# Changes to a minibinder against a Companilactobacillus bacteriocin immunity protein

The target is a bacteriocin immunity protein from Companilactobacillus.

Target sequence: MKQADQERVLKAMRSLSEALNKYHGGTQTAQYVEETISELEKCESKAFVGGFEYYIVKAGMLRTSEGVKLNDIEYKRWHELASMKDLGNDLFFGLGL

Starting binder sequence: SRRLKAELLALGARILSLYEEGKIDPESPVLYRILDDIISALERYGRKKLEEKIKKIREELENGVSVPEVLKVVIEVIDAA

Folding the sequences together gives this model.
């Protein structure tokens, strides 16, 4: 994943995190997204790809487990971020996603 | 263990994908099979306490536990692995 793509992912994650903290602050979903931004900012290219792929799956599981219902703002930002998973999809090729 | 976490995440992702598609509920045989695969992975890595957590939620499916509740337990096991 190129550095420009990594910055695009991080920008989308910060945008999503802002909305989650505003509308669903206190949830494990919101906390996990915020924590993941901090972890990915420290990553080199290969570790970034693996971390982002782990993030997408775990964040979706957390959202579902907590019954978080995204409003239109959160949904748009979540969908934009999720569309970037193909940039790093090779790590999870065998997972059946 | 990094390998165990990745294997468990893959199995959890299968549950999530099926749930989002409306293809899984607490009575679905595929859910029991995925939970058995999680149990088998935990057994192979010697994670007895985590294995017992998954066995318990698997038994509780008969008692009205929802798929979101199963996912919560799976997340806890992944985090502890």
């Amino acid at each position: 994943m190129k550095q420009a793509d990594q910055e695009r992912v991080l920008k989308a994650m910060r945008s999503l995190s802002e909305a989650l903290n505003k509308y669903h602050g206190g949830t494990q979903t919101a906390q996990y997204v915020e924590e993941t931004i901090s972890e990915l900012e420290k990553c080199e290219s290969k570790a970034f790809v693996g971390g982002f792929e782990y993030y997408i799956v775990k964040a979706g599981m957390l959202r579902t487990s907590e019954g978080v219902k995204l409003n239109d703002i959160e949904y748009k930002r979540w969908h934009e971020l999720a569309s970037m998973k193909d940039l790093g999809n090779d790590l999870f090729f065998g997972l059946g996603l | 263990s990094r390998r165990l976490k990745a294997e468990l995440l893959a199995l959890g992702a299968r549950i999530l994908s099926l749930y989002e598609e409306g293809k899984i509920d607490p009575e679905s045989p595929v859910l029991y099979r995925i939970l058995d695969d999680i149990i088998s992975a935990l057994e192979r890595y010697g994670r007895k306490k985590l294995e017992e957590k998954i066995k318990k939620i698997r038994e509780e499916l008969e008692n009205g536990v929802s798929v979101p509740e199963v996912l919560k337990v799976v997340i806890e096991v992944i985090d502890a692995a």

Nothing here has been measured: every structure and every effect on binding is a model's prediction.

## Y19N and I78Y

In the starting design, which is the first reference, binder Y19 on helix 1 rests against target T64, and binder I78 on helix 4 against target Y54. When Y19N and I78Y are introduced, predicted binding is weakened. The mutant cannot be placed reliably on the target. Asparagine may offer too little surface, or tyrosine may be too bulky, but the two effects cannot be separated.

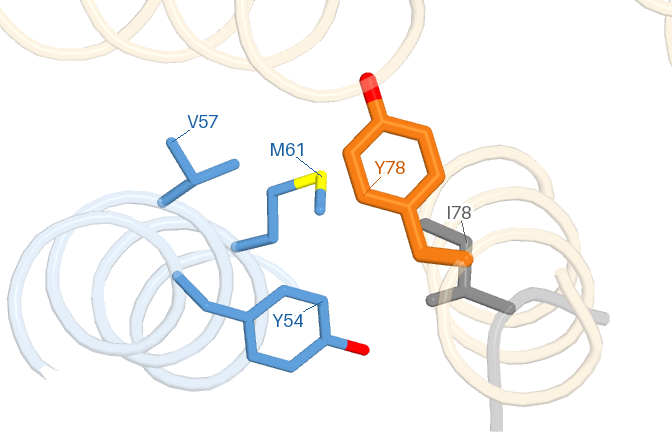
I78Y near target Y54, V57 and M61, with the old side chain gray, the new one orange and target residues blue. Throughout, dashed lines are the polar contacts of just the one model drawn; the description keeps to bonds found in a majority of the models.

## D79E

Binder D79, on helix 4, forms a salt bridge with target K58. With D79E on the binder, computed affinity decreases relative to the reference. Glutamate keeps the bridge and also lies against target K58, so the contacts do not explain the loss. Its longer, more flexible side chain may cost more to hold in place.

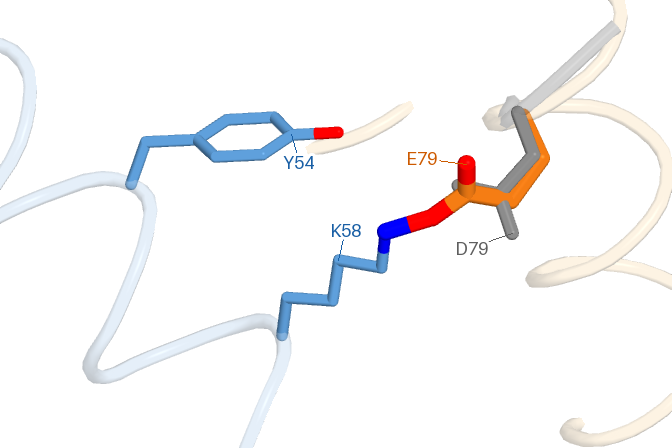
D79E beside target Y54 and K58.

## L9M and L71Y

Binder L9 on helix 1 contacts target Y54 and V57, while binder L71 on helix 4 contacts target M61 and T64. If L9M and L71Y are engineered in, the target is expected to find the binder a far looser partner. No dependable bound arrangement emerges. A rigid aromatic ring may not fit the space L71 occupies, although this pair does not isolate that change.

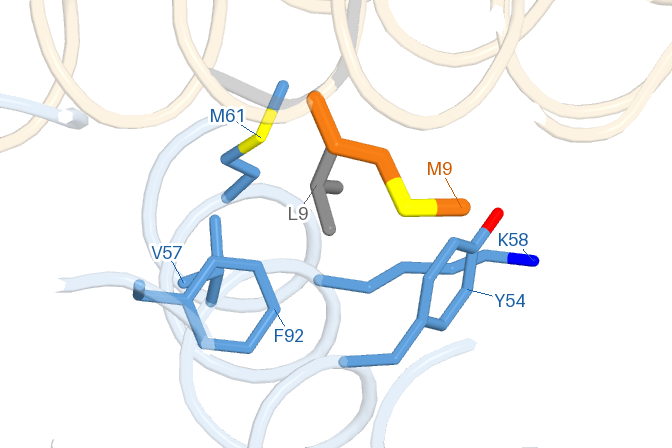
L9M, laid onto the reference pose, among target Y54, V57, K58 and M61.

## G12L and L71D

Binder G12 on helix 1 only grazes target M61, which binder L71 contacts along with target T64. In predicted binding, the G12L and L71D mutant falls far short of the reference. Its position on the target is uncertain. Burying aspartate's charge in place of leucine is probably costly, and the added bulk at binder position 12 may contribute.

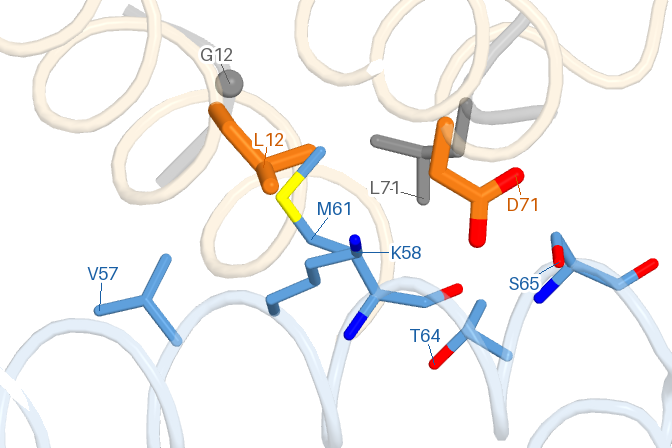
L71D and G12L, laid onto the reference pose, near target V57, M61, T64 and S65.

## L9T and A10V

On binder helix 1, L9 lies against target Y54 and V57, and A10 against target L95. When L9T and A10V enter the reference, modelled binding is weakened. T9 keeps both partners, but V10 makes no lasting contact, and binder V74 loses target M61. Threonine's hydroxyl may suit this nonpolar patch poorly, or valine at position 10 may disturb how the helix sits.

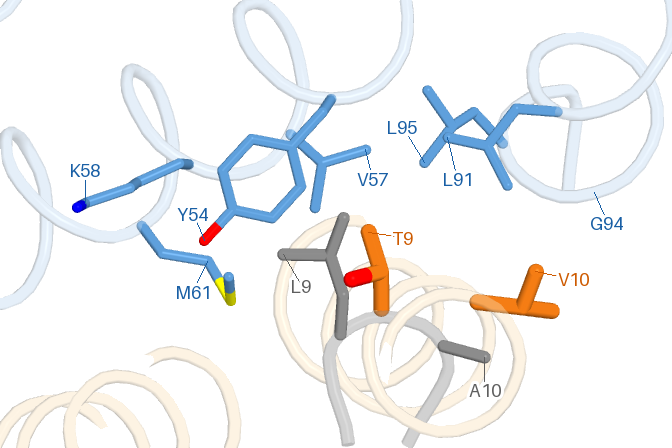
L9T and A10V with target Y54, V57, M61 and L95.

## L9M and A10W

The same binder residues, L9 by target Y54 and V57 and A10 by target L95, now take longer side chains. With L9M and A10W, predicted affinity roughly matches the reference, and neither change is kept. M9 holds its partners and extends to target K58 and M61, while W10 merely brushes target F92. The changes could offset each other, but methionine appears tolerated, which points to L71Y in the earlier pair.

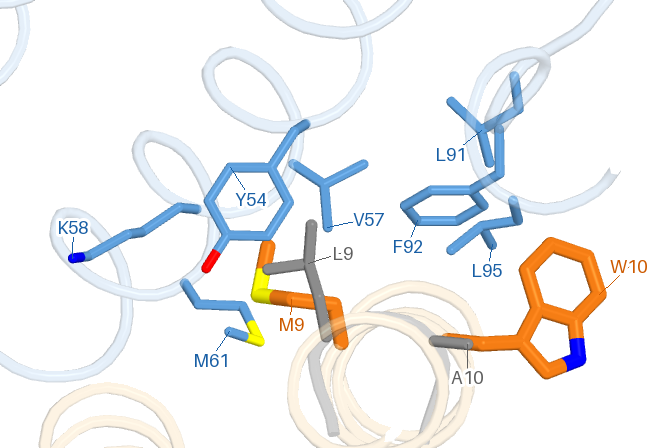
L9M and A10W with target Y54, V57, K58, M61, F92 and L95.

## G12I and I75W

Binder G12 skims target M61, and binder I75 on helix 4 sits against target M61 and L62. If G12I and I75W are built in, the binder becomes a looser partner in the prediction.

I12 now meets target M61, W75 spreads over target Y54, V57, K58 and M61, and the binder shifts. Binder E20 gains a hydrogen bond to target T64, but binder L71 loses target T64, V74 loses target M61, and D79 loses its salt bridge to target K58. The extra bulk seems to make new contacts by displacing more useful ones.

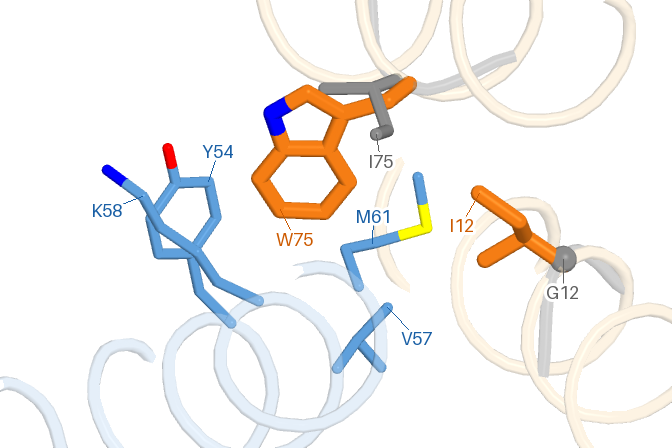
I75W and G12I near target Y54, V57, K58 and M61, with the old binder laid onto the new pose.

## L16V

Binder L16, on helix 1, covers target G60, M61 and T64. The L16V mutant outperforms the reference in predicted binding and becomes the new reference. V16 retains target M61 and T64. On binder helix 4, L71 exchanges target M61 for S65, and K72 also reaches target S65. The shorter side chain plausibly lets the neighbouring helix settle against that part of the target.

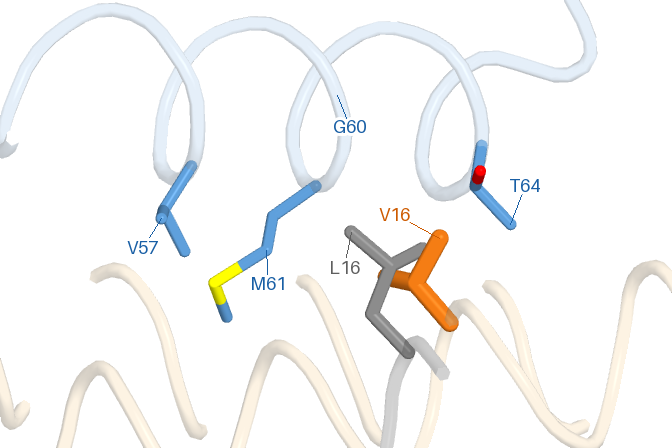
L16V facing target V57, G60, M61 and T64.

## A13G and E27S

In this reference, binder A13 on helix 1 lightly touches target V57 and M61, and binder E27, in a loop, has no persistent target contact. When A13G and E27S are introduced, predicted binding improves, and both are carried forward with L16V. The contacts at both positions stay as they were and do not explain the gain. Removing a methyl group may ease the helix's approach, but neither change can be credited alone.

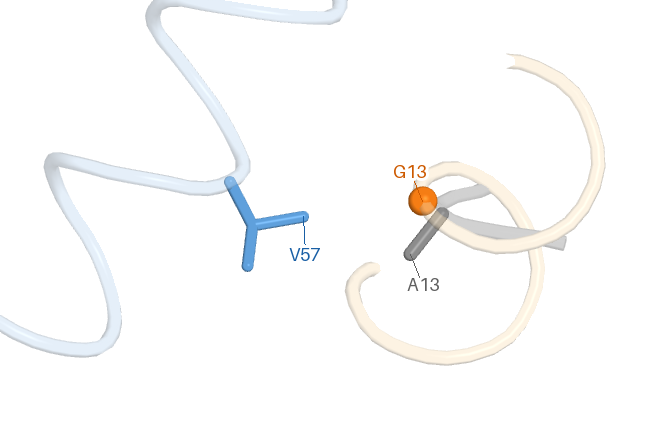
A13G opposite target V57.

## G13L

The newly placed binder G13 makes only glancing contact with target V57 and M61. With G13L on the binder, computed affinity drops far below the reference. Leucine reaches target L97, while binder V16 loses a contact it makes with target G60 in the reference. A large side chain here probably props helix 1 away from the target.

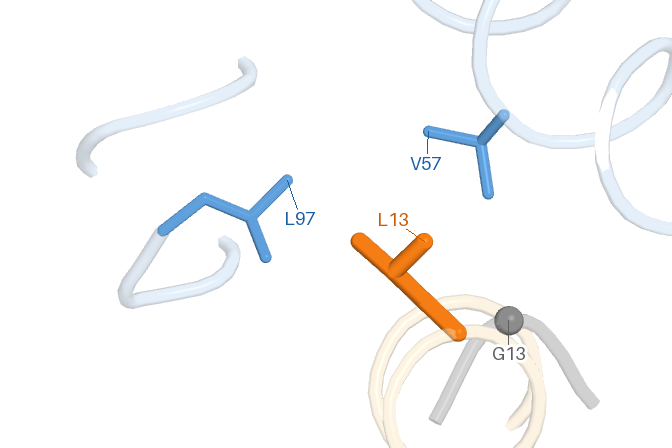
G13L with target V57 and L97.

## L9V and L71F

Binder L9 now contacts target Y54, V57 and K58, and binder L71 contacts target T64 and S65. If L9V and L71F are engineered in, the target is predicted to find the binder a much looser partner. The model settles on no trustworthy complex. Phenylalanine lacks tyrosine's hydroxyl, so the resemblance to the L71Y mutant suggests that the ring itself fits poorly, though position 9 changes in both.

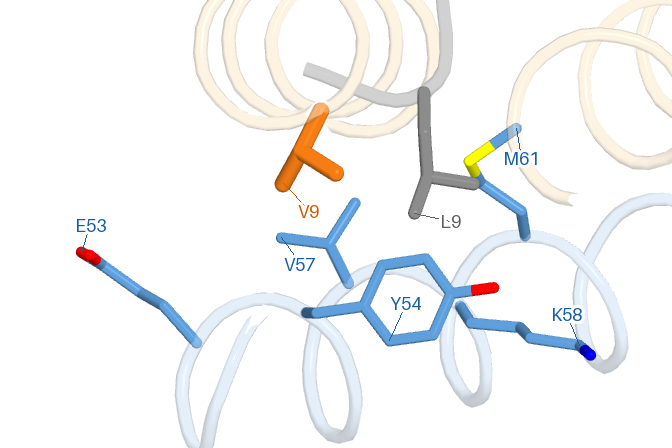
L9V among target E53, Y54, V57, K58 and M61.

## P68Y and I75E

On binder helix 4, P68 rests on target S65, and I75 on target M61 and L62. The P68Y and I75E mutant greatly underperforms the reference in modelled binding. It has no reliable placement from which to read contacts. Glutamate would put a charge against hydrophobic side chains, a likely penalty, and replacing the compact proline may add to it.

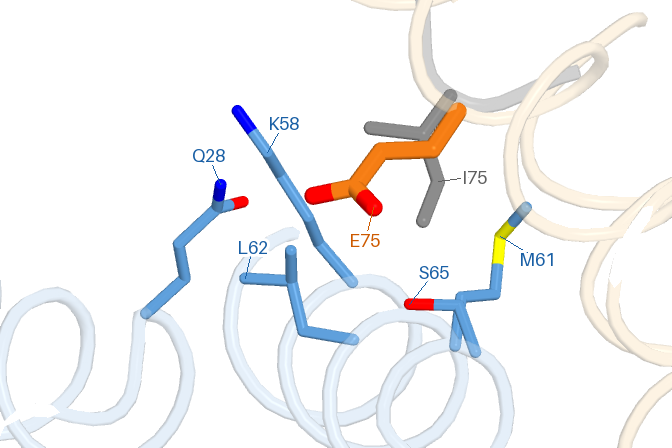
I75E, laid onto the reference pose, near target K58, M61, L62 and S65.

## K72Y

Binder K72, on helix 4, leans on target S65. When K72Y is introduced into the reference, binding is predicted to weaken. Tyrosine only brushes target Q28 and S65. A flexible lysine can probably follow this polar edge of the site more closely than a rigid ring can.

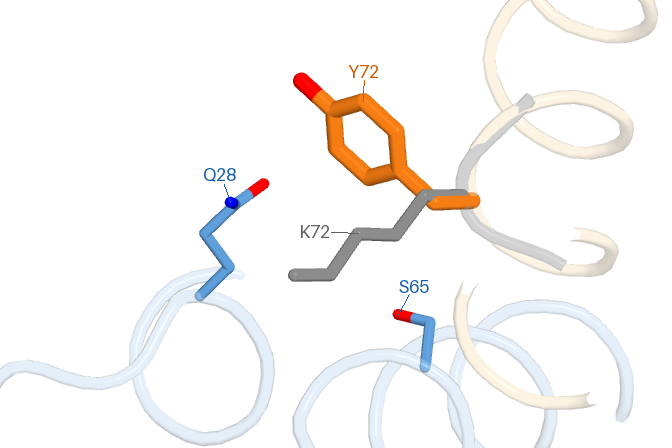
K72Y beside target Q28 and S65.

## P68H

Binder P68 sits early in helix 4, against target S65. With P68H, expected affinity decreases relative to the reference. Histidine still contacts target S65, so the contacts offer no explanation. Proline restricts the backbone and often suits the first turn of a helix, so its contribution may be partly structural.

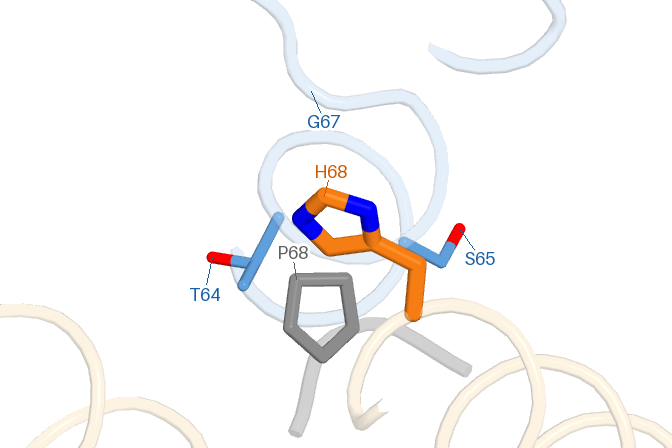
P68H near target T64, S65 and G67.

## L9I and I78Q

Binder L9 meets target Y54, V57 and K58, and binder I78 now lies against target M61. If L9I and I78Q are built in, the target is expected to find an essentially unchanged partner, and the reference stands. I9 keeps the same contacts, while Q78 only skims target Y54, K58 and M61. Position 9 seems to accept different aliphatic shapes, and close packing at position 78 may be dispensable.

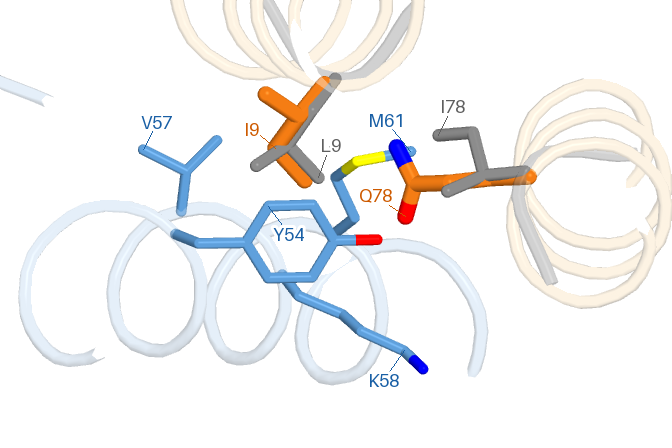
L9I and I78Q with target Y54, V57, K58 and M61.

## L71D and D79Y

On binder helix 4, L71 sits against target T64 and S65, and D79 pairs with the charge of target K58. Predicted binding of the L71D and D79Y mutant trails the reference by a wide margin. No well-defined complex results. The pair removes both a nonpolar contact and the acid of a salt bridge, and either loss could unseat the helix.

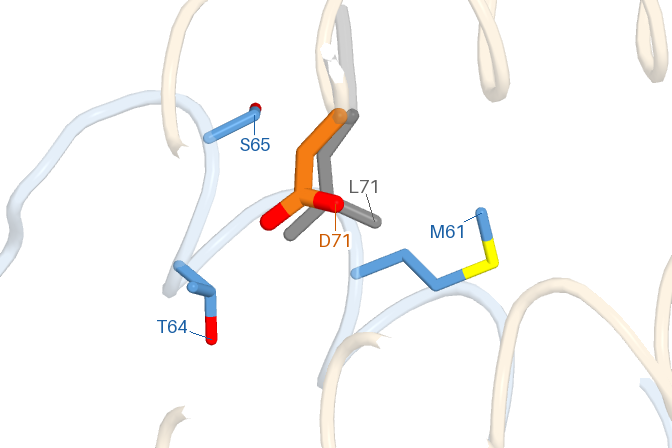
L71D, laid onto the reference pose, by target M61, T64 and S65.

## G12S and L71Q

Binder G12 is just within reach of target M61, and binder L71 contacts target T64 and S65. When G12S and L71Q are introduced, computed binding is greatly weakened. The binder again cannot be positioned with confidence. Glutamine is uncharged, so polarity alone may be harmful at position 71, although serine could also crowd position 12.

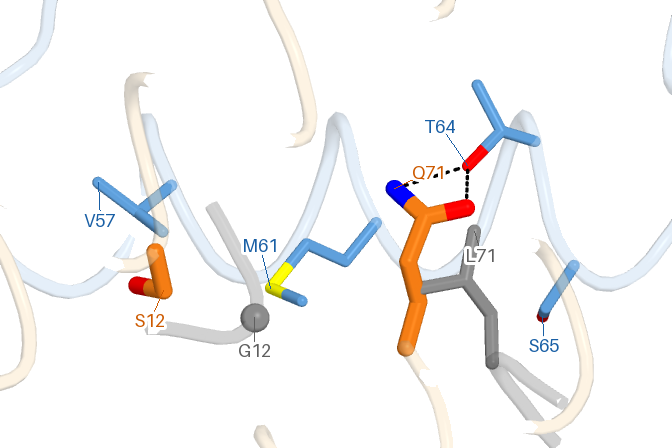
L71Q and G12S with target V57, M61, T64 and S65.

## A6V and L9V

On binder helix 1, A6 has no consistent target contact, and L9 lies against target Y54, V57 and K58. With A6V and L9V on the binder, predicted affinity increases relative to the reference, and both changes are kept.

V6 grazes target G50 and Y54, V9 holds target Y54 and V57 but releases K58, and binder K5 gains contact with target Y54. Redistributing bulk may seat the start of helix 1 better around that tyrosine, though neither change is isolated. Since valine is acceptable at position 9 here, L71F is the likelier cause of the earlier loss with L9V.

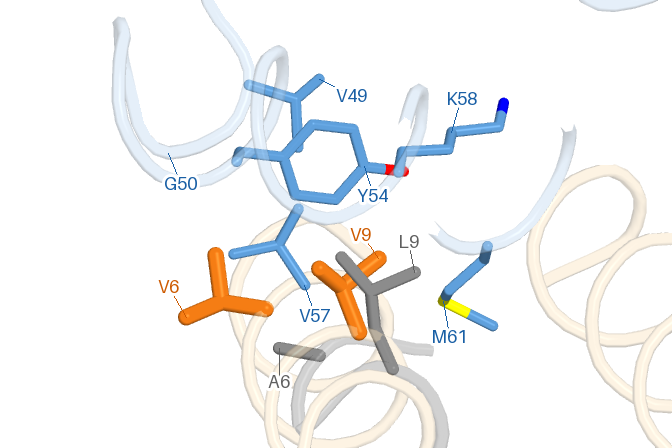
L9V and A6V with target V49, G50, Y54, V57 and K58.

## A6V, L9V, A13G, L16V and E27S together

The best design overall carries these five changes. It is predicted to bind far better than the starting design, and its interface is modelled with confidence.

Final binder sequence: SRRLKVELVALGGRIVSLYEEGKIDPSSPVLYRILDDIISALERYGRKKLEEKIKKIREELENGVSVPEVLKVVIEVIDAA

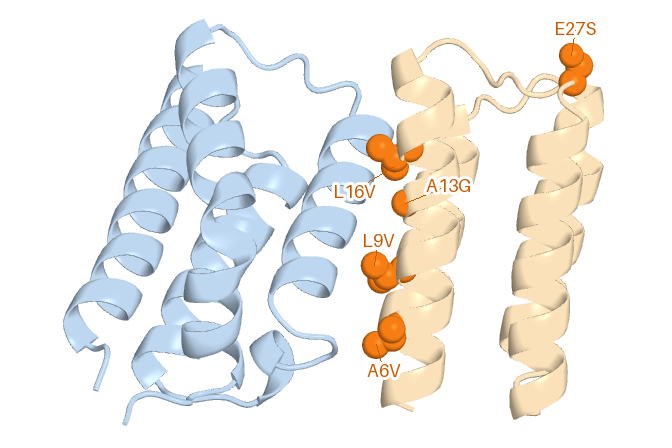
The whole final complex, with the target pale blue, the binder pale orange and the side chains that differ from the start as orange spheres.

## What this target wants from a binder

The predictions favor two binder helices lying against the target's helical stretch from Y54 to S65, with compact side chains on helix 1. Binder position 9 suits an aliphatic residue against target Y54 and V57, with valine favored when paired with V6, a combination in which binder K5 rests on target V49 and Y54. Position 16 prefers valine to leucine over target G60, M61 and T64. Position 13 should stay very small, and glycine is the safest choice at 12, although every replacement there comes with a second change.

On helix 4, the predictions favor the original residues. Binder L71, against target T64 and S65, appears especially sensitive: every mutant with an aromatic, acidic or polar residue there does far worse, though none changes it alone. Binder V74, I75 and I78 give aliphatic cover to target M61, with I75 also reaching target L62 and position 78 apparently tolerating glutamine. Binder P68 and K72 meet target S65 and are preferred to histidine and tyrosine respectively.

Around this core, binder D79 bridges to target K58, where aspartate is favored over glutamate. Binder E20 bridges to target R63 and binder Y19 rests on target T64, though neither is tested alone. The predictions argue against charge in the nonpolar core and against bulk added between the helices and the target, which can create new contacts and still give a poorer design.